# Mutating a nanobody against an acyl carrier protein

The target is an acyl carrier protein from a Cloacimonadota bacterium, one of a family of small proteins that carry growing fatty acid chains. The site is a largely helical surface where hydrophobic side chains sit among acidic ones.

Target sequence: MSVFERVKKIITDVMAVKETEVSAETSLANDLGADSLDYIALLQELEAEFNIQIPDADAQKLKTVEDTVKYIERKVNNKG

Starting nanobody: EVQLVESGGGLVQPGGSLRLSCAASGGTLGLLIVGWFRQAPGKEREFVAAISTTKGRTAYADSVKGRFTISADNSKNTAYLQMNSLKPEDTAVYYCAKYKSGGNYDWGQGTLVTVSS

The two are predicted to dock like this:
Amino acid sequence: MSVFERVKKIITDVMAVKETEVSAETSLANDLGADSLDYIALLQELEAEFNIQIPDADAQKLKTVEDTVKYIERKVNNKG
Amino acid sequence: EVQLVESGGGLVQPGGSLRLSCAASGGTLGLLIVGWFRQAPGKEREFVAAISTTKGRTAYADSVKGRFTISADNSKNTAYLQMNSLKPEDTAVYYCAKYKSGGNYDWGQGTLVTVSS
Repeated sequence: MSVFERVKKIITDVMAVKETEVSAETSLANDLGADSLDYIALLQELEAEFNIQIPDADAQKLKTVEDTVKYIERKVNNKG
Repeated sequence: EVQLVESGGGLVQPGGSLRLSCAASGGTLGLLIVGWFRQAPGKEREFVAAISTTKGRTAYADSVKGRFTISADNSKNTAYLQMNSLKPEDTAVYYCAKYKSGGNYDWGQGTLVTVSS
């Protein structure tokens, strides 16, 4: 599965939303209503799925699904 | 099923400190995401602080940053909210909550904090 598909799966599971609600442009806070605990849960699952660490400074910049996917792609590719 | 019980509320003067506890029973606090919320009379329940008991990542409402500290002691199966530099605006019933998914929580019963001269 692509990074996008893996991220989408995590979001739908954590947020308890339908896959049809999640696209690249989807805002985690504005469209899905993610609160601070939702963000902690999402980050924890993303770190585990991709075996990476997401510092708080970087996490604050992850507003949309696409932001998240691009960030993860960079982290996974740079791990090398 | 994990149940949460808050304690440590009380009356305190402005500028004072108080530590709230959230004890888990019927299961472990470990592997949970725990939050503190509060509800003042006539207001909606609002987020205060949260912690991942596994990773230690925390989040705070802007109104409490620098004054409140959330922590967890998995060996005691308890989460804590250390509240310093208390203000009358902090007066509320404080609730501990276990995160489940998409804004769904299991709530404790609440503990009253009153900050007043």

Every structure and outcome here is computed, with effects inferred by comparing predicted interfaces, and nothing is measured. Numbering runs sequentially along each chain, not by an antibody scheme, and mutations are always in the binder.

The starting nanobody, our first lead, surrounds target Leu37 with Ile33, Phe37, Phe47, Ala50, Tyr99 and Tyr105. Its Arg57 forms salt bridges with target Glu47 and Asp56.

1. Predicted binding strength for Gly35Trp + Ser52Phe + Lys55His + Tyr99Trp is far lower than for the current lead. No reliable pose emerges. In the lead, Ser52 hydrogen-bonds to target Gln44 and Tyr99 to target Val14 and Asp38, so the added bulk may disrupt these polar contacts.

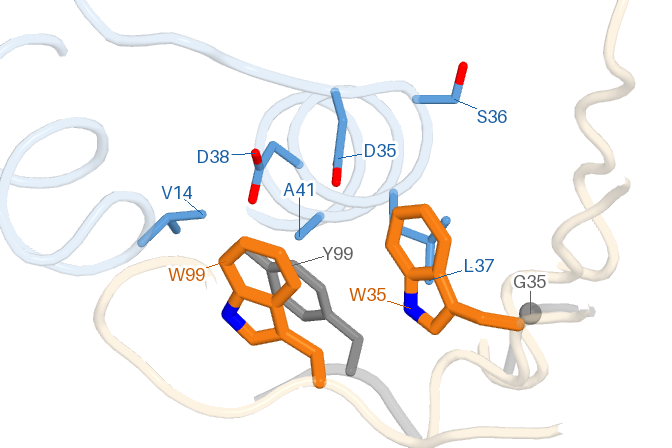
Tyr99Trp and Gly35Trp overlaid on the earlier pose near target Val14, Leu37 and Asp38, with old side chains gray, new ones orange and target residues blue. The close-ups each come from a single predicted structure, whose polar contacts are dashed; the text goes by what most predictions agree on, which may be fewer bonds.

2. Leu31Arg + Lys55Thr + Ser101Arg is predicted to enhance affinity, and becomes the current lead. In CDR3, Arg101 packs against target Val14, which serine only grazed, though Tyr99 loses its bond to that residue's backbone. Thr55 keeps lysine's contact with target Gln44, and Arg31 finds no steady partner. Extra positive charge may suit this acidic protein.

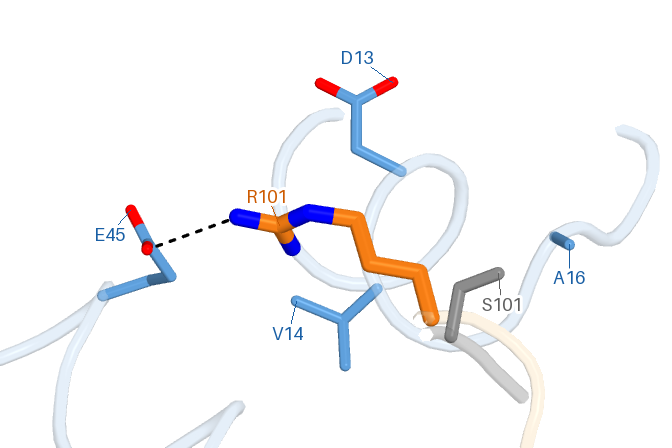
Ser101Arg near target Asp13, Val14 and Ala16.

3. Modelled affinity after Ile33Leu + Arg57Ile + Gly103Arg: sharply reduced. The complex has no dependable pose. Isoleucine cannot reproduce the salt bridges from CDR2's Arg57 to target Glu47 and Asp56, or its hydrogen bond to the target Ile54 backbone, which may contribute.

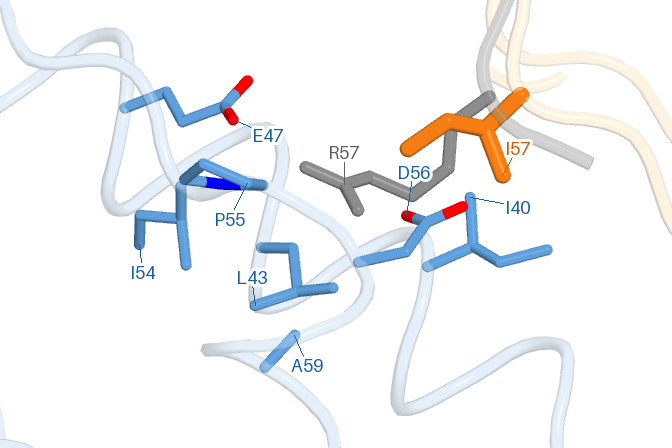
Arg57Ile near target Glu47, Ile54 and Asp56.

4. Gly35Pro + Thr58Arg + Tyr99Trp + Gly103Asp is expected to bind much more weakly than the current lead. Pro35 packs against target Leu37, but binder Ile33 and Phe37 lose it. Both Trp99 and Asp103 give up their predecessors' hydrogen bonds to target Asp38, an acid that may also repel the new aspartate.

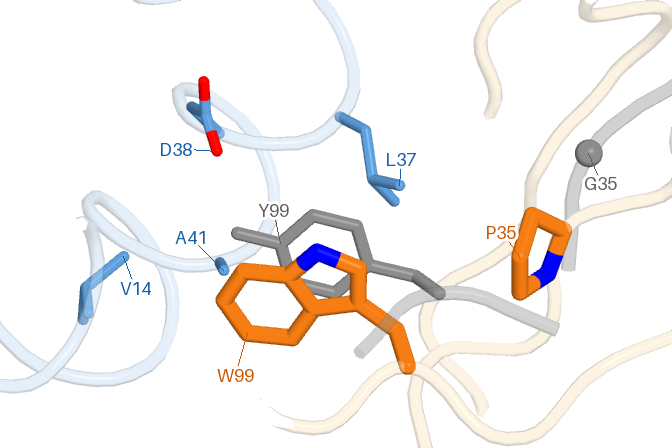
Tyr99Trp and Gly35Pro near target Leu37, Asp38 and Ala41.

5. Arg57His + Ala59Met + Arg101Lys is an affinity-reducing change in the prediction. His57 still reaches target Glu47 and Asp56, but hydrogen bonds replace the salt bridges, and Lys101 loses the packing on target Val14. These losses apparently outweigh Met59's new contacts with target Ser36, Tyr39 and Ile40.

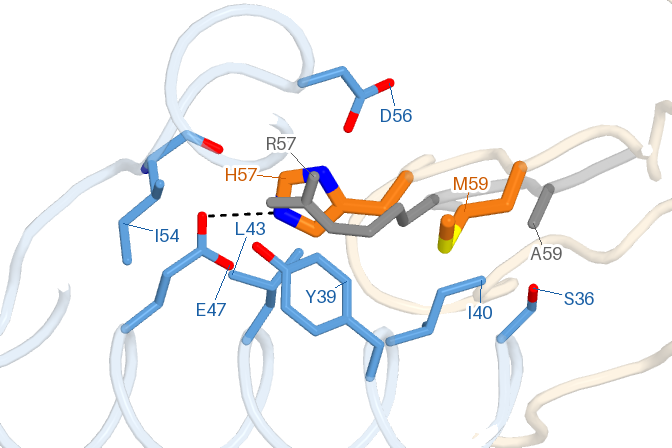
Arg57His and Ala59Met near target Tyr39, Ile40, Glu47 and Asp56.

6. Predicted affinity after Ile33Leu + Ser52Leu + Arg57Ile + Gly103Arg: improved, making this the current lead. The pose shifts. Leu52 trades serine's hydrogen bond for packing on target Ile40, Leu43 and Gln44, while Leu33 and Ile57 also cover Ile40. Binder Thr54 now hydrogen-bonds to target Glu47, and Arg103 forms a salt bridge with target Asp38 and bonds to the target Val14 backbone.

This is mutant 3 plus Ser52Leu, so leucine makes the difference in this background, probably by completing a hydrophobic cluster that compensates for losing Arg57.

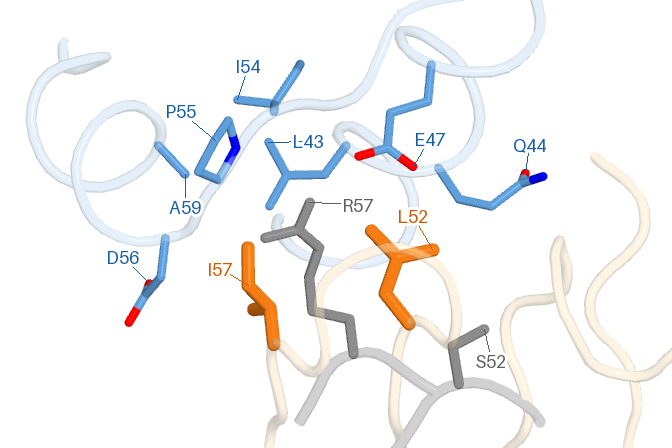
Arg57Ile and Ser52Leu near target Leu43, Gln44, Glu47 and Asp56.

7. Computed binding for Gly30Ser + Lys100Arg + Tyr105Asp falls far below the current lead's. None of the new residues holds a steady contact, and the old ones made glancing contacts at most. Elsewhere, Tyr99 loses a hydrogen bond to target Glu45 that it has in the shifted pose. Aspartate may be unwelcome near hydrophobic target Leu37.

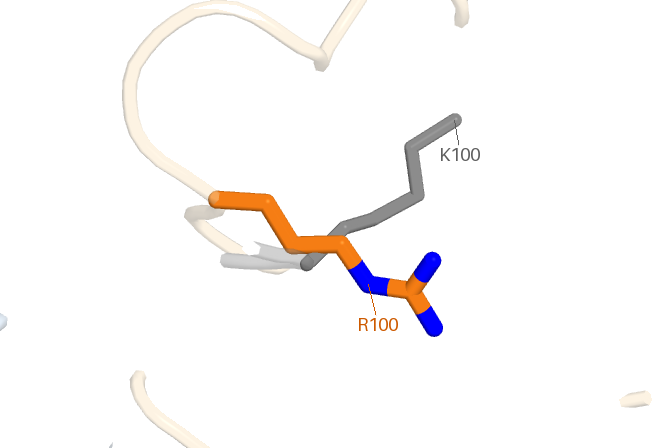
Lys100Arg, with no target residue close enough to draw.

8. Leu52Phe + Tyr99Ile + Tyr105Lys is predicted to cut affinity heavily. No pose is trustworthy. Phenylalanine may be too large for leucine's place against target Ile40 and Leu43, and Ile99 has no hydroxyl to offer target Glu45.

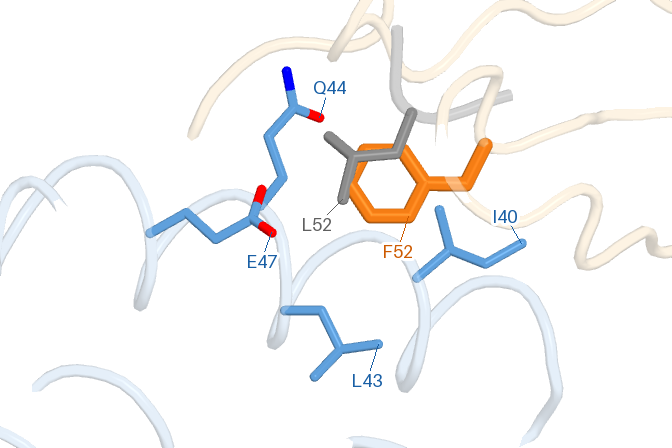
Leu52Phe near target Ile40, Leu43 and Gln44.

9. Expected affinity after Leu32Ser + Val34Ile + Tyr105Trp: improved, and this mutant takes over as the current lead. Trp105 packs against target Leu37, which tyrosine only brushed. Ser32 just grazes target Gln44, Ile34 has no steady partner, and Leu52 loses target Leu43. The larger ring is a plausible source of the gain, though it is not tested alone.

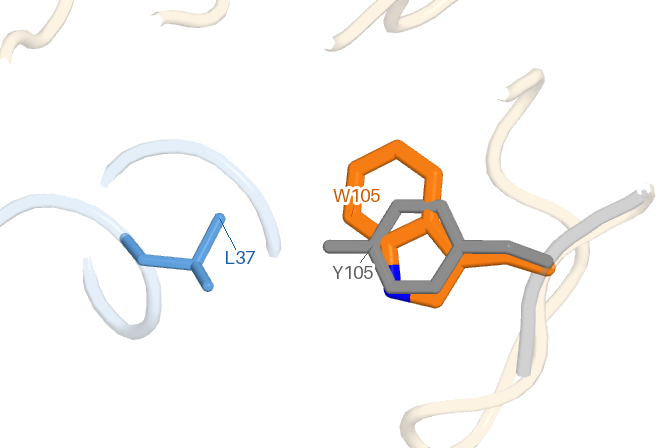
Tyr105Trp beside target Leu37.

10. Modelled binding for Leu33Met + Leu52Ile + Tyr99Arg is much weaker than for the current lead. Met33 and Ile52 keep the leucines' partners, but binder Ala50 loses target Ile40. Arg99 forms a salt bridge with target Glu45 while giving up tyrosine's packing on target Ala41, Gln44 and Glu45, suggesting that charge cannot stand in for the ring.

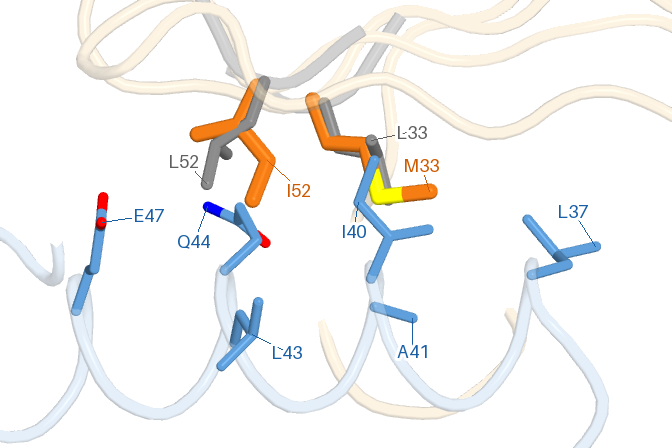
Leu52Ile and Leu33Met near target Ile40, Ala41, Leu43 and Gln44.

11. Leu52Pro + Thr54Pro + Thr55Ile + Tyr99Asp is strongly affinity-reducing in the model. No convincing pose forms. The prolines could distort CDR2 and remove Thr54's means of bonding to target Glu47, while Asp99 would face the like charge of target Glu45.

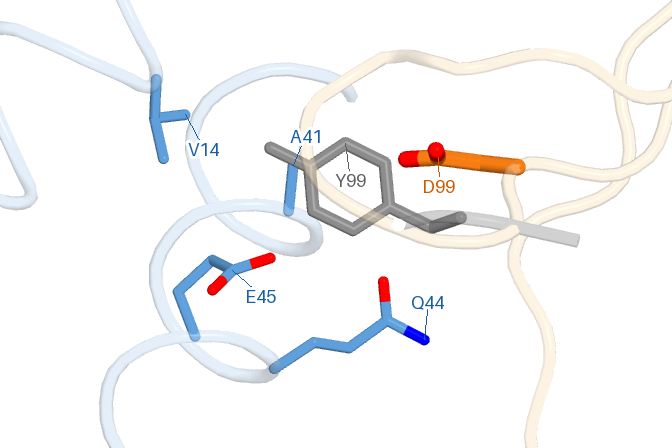
Tyr99Asp near target Ala41, Gln44 and Glu45.

12. Predicted affinity after Leu33Ile + Thr55Lys + Gly102Ile + Arg103Glu: greatly reduced. Ile33 keeps leucine's partners, and Lys55 gains a salt bridge with target Glu47, but Thr54 loses its bond there. Ile102 adds packing yet drops glycine's backbone bond to target Glu45. Glu103 forfeits arginine's links to target Asp38 and Val14, a charge reversal that is probably costly.

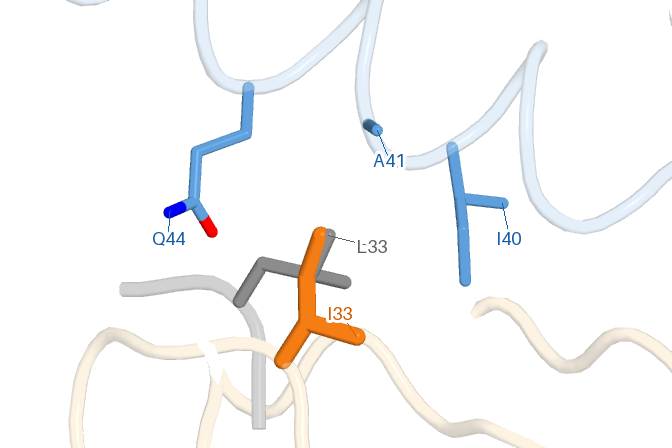
Leu33Ile near target Ile40, Ala41 and Gln44.

13. Leu29Ile + Arg31Gly + Tyr99Ile + Asn104Leu is expected to bind less tightly than the current lead. Gly31 loses the hydrogen bond that arginine now makes to target Asn51, and Ile99 retains only target Gln44. Binder Gly102 and Arg103 lose their links to target Glu45 and Asp38, suggesting a looser CDR3. Positions 29 and 104 make no steady contact either way.

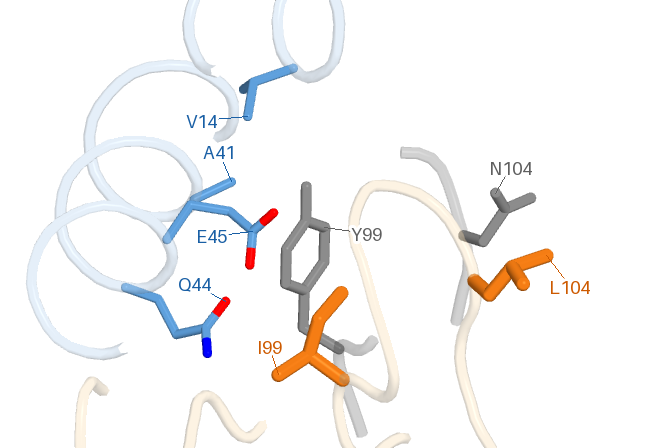
Tyr99Ile and Asn104Leu, with target Ala41, Gln44 and Glu45.

14. Arg31Ile + Ile57Val + Arg101Val is computed to reduce affinity. The bond from position 31 to target Asn51 goes again, and the shorter Val57 no longer reaches target Leu43, though Leu52 picks it up. Val101 packs on target Glu45, but removing arginines may weaken attraction to the acidic surface.

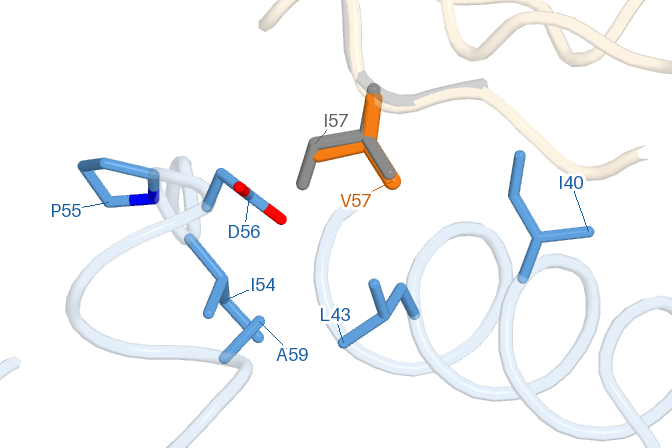
Ile57Val near target Ile40, Leu43 and Asp56.

15. Modelled affinity after Leu52Tyr + Ala59His + Tyr99Lys: much lower. The nanobody adopts a different pose. Tyr52 lies against target Ala48 instead of Ile40 and Gln44, His59 leaves target Ser36 and Ile40 for Leu43 and Asp56, and Lys99 keeps only target Ala41. The larger CDR2 side chains may not fit around Ile40.

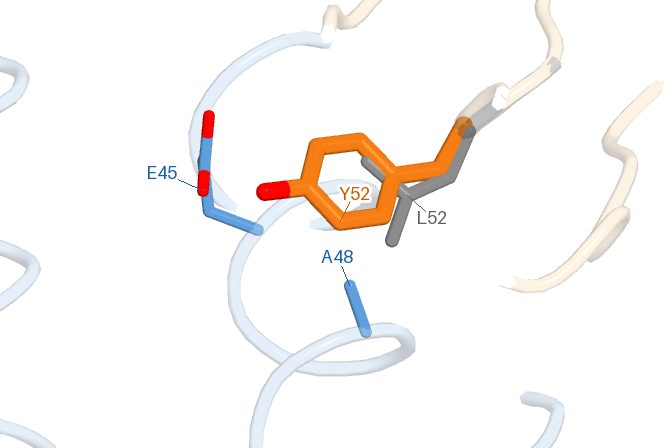
Leu52Tyr near target Glu45 and Ala48, with the old binder overlaid on the new pose.

16. Predicted binding strength for Ser32Gln + Thr55Phe + Thr58Phe + Gly102Lys is far below the current lead's. Phe55 gains packing on target Gln53 and Pro55, and Lys102 on target Asp13, while Gln32 and Phe58 remain marginal. However, binder Arg31, Phe37 and Ala50 lose target Asn51, Leu37 and Ile40 respectively. Contacts at the edge seem to come at the center's expense.

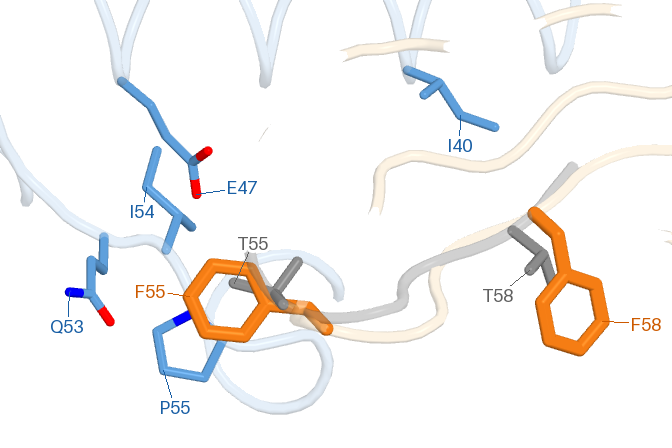
Thr55Phe and Thr58Phe near target Ile40, Gln53 and Pro55.

17. Thr55Phe + Tyr99Val + Arg103Lys is expected to weaken binding severely. There is no reliable pose to inspect. Valine lacks tyrosine's reach and hydroxyl, and lysine may be unable to engage both target Asp38 and the Val14 backbone as arginine does.

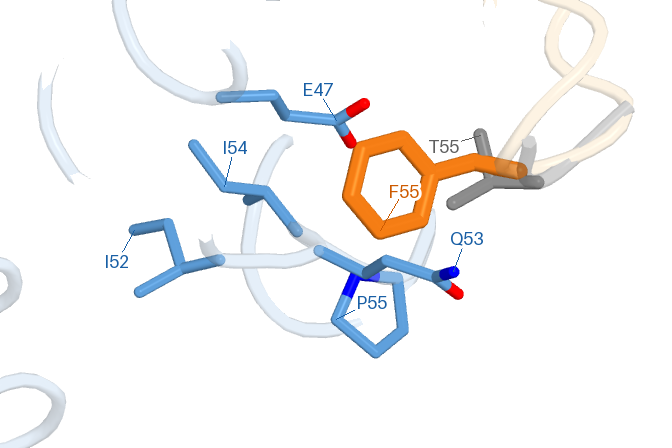
Thr55Phe overlaid on the earlier pose near target Glu47, Gln53 and Pro55.

18. Computed affinity after Ile51Val + Leu52Asn + Thr55Asp: steeply reduced. Asn52 exchanges packing on target Ile40 and Gln44 for a hydrogen bond to target Glu47, which Thr54 loses. Asp55 sits close to that same acid and probably repels it. Val51 loses only a glancing contact.

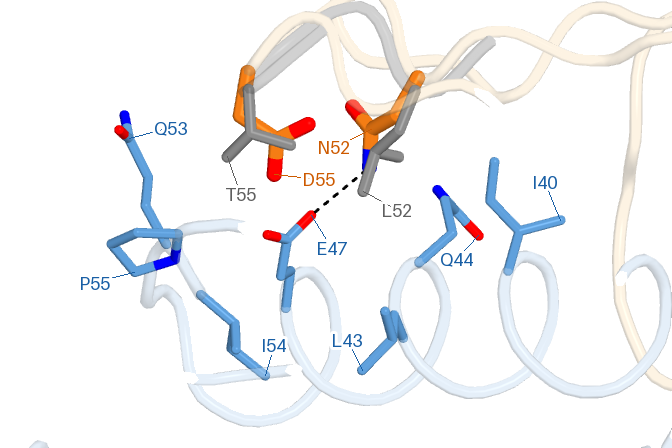
Leu52Asn and Thr55Asp near target Ile40, Gln44 and Glu47.

19. Leu33Ile + Ile51Val + Tyr99Phe is predicted to bind far more weakly than the current lead. Ile33 retains leucine's partners, but Phe99 cannot hydrogen-bond to target Glu45 and only skims the surface. Binder Phe37, Ala50 and Gly102 lose contacts too. Tyrosine's hydroxyl may hold the ring in place, although the other mutations could share the blame.

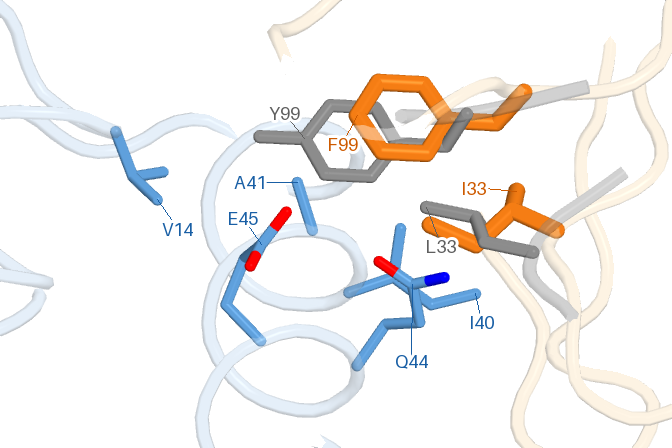
Leu33Ile and Tyr99Phe near target Ile40, Ala41, Gln44 and Glu45.

The best design is mutant 9, which also carries the mutations of mutants 2 and 6. Its modelled interface is confident, and its predicted binding is far stronger than the starting nanobody's.

Final sequence: EVQLVESGGGLVQPGGSLRLSCAASGGTLGRSLIGWFRQAPGKEREFVAAILTTTGITAYADSVKGRFTISADNSKNTAYLQMNSLKPEDTAVYYCAKYKRGRNWDWGQGTLVTVSS

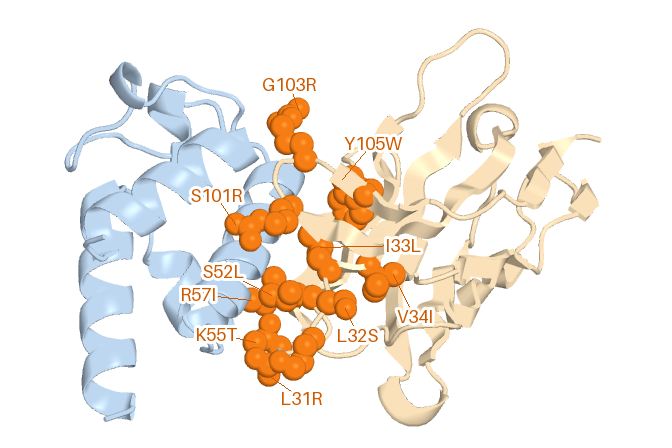
The final complex, with the target pale blue, the binder pale orange and side chains that differ from the start as orange spheres.

The predictions favor a close-fitting hydrophobic cover for target Ile40, made from binder Leu33, Leu52 and Ile57 with small alanines at 50 and 59. Leu52 has the most direct evidence. Target Leu37 suits aromatic partners, here binder Phe37, Phe47 and Trp105.

Around this core, the modelled interface pairs polar target residues with hydrogen-bond donors: binder Arg103 with target Asp38, Tyr99 and the Gly102 backbone with target Glu45, Thr54 with target Glu47, and Arg31 with target Asn51.

The predictions disfavor replacing Tyr99, putting aromatic or polar residues or proline at 52, adding bulk at 55 or 102, and bringing acidic side chains to this acidic face. These mutations were all made in combination, so each warning is an inference, but together they suggest that new peripheral contacts are not worth disturbing the packing on target Leu37 and Ile40.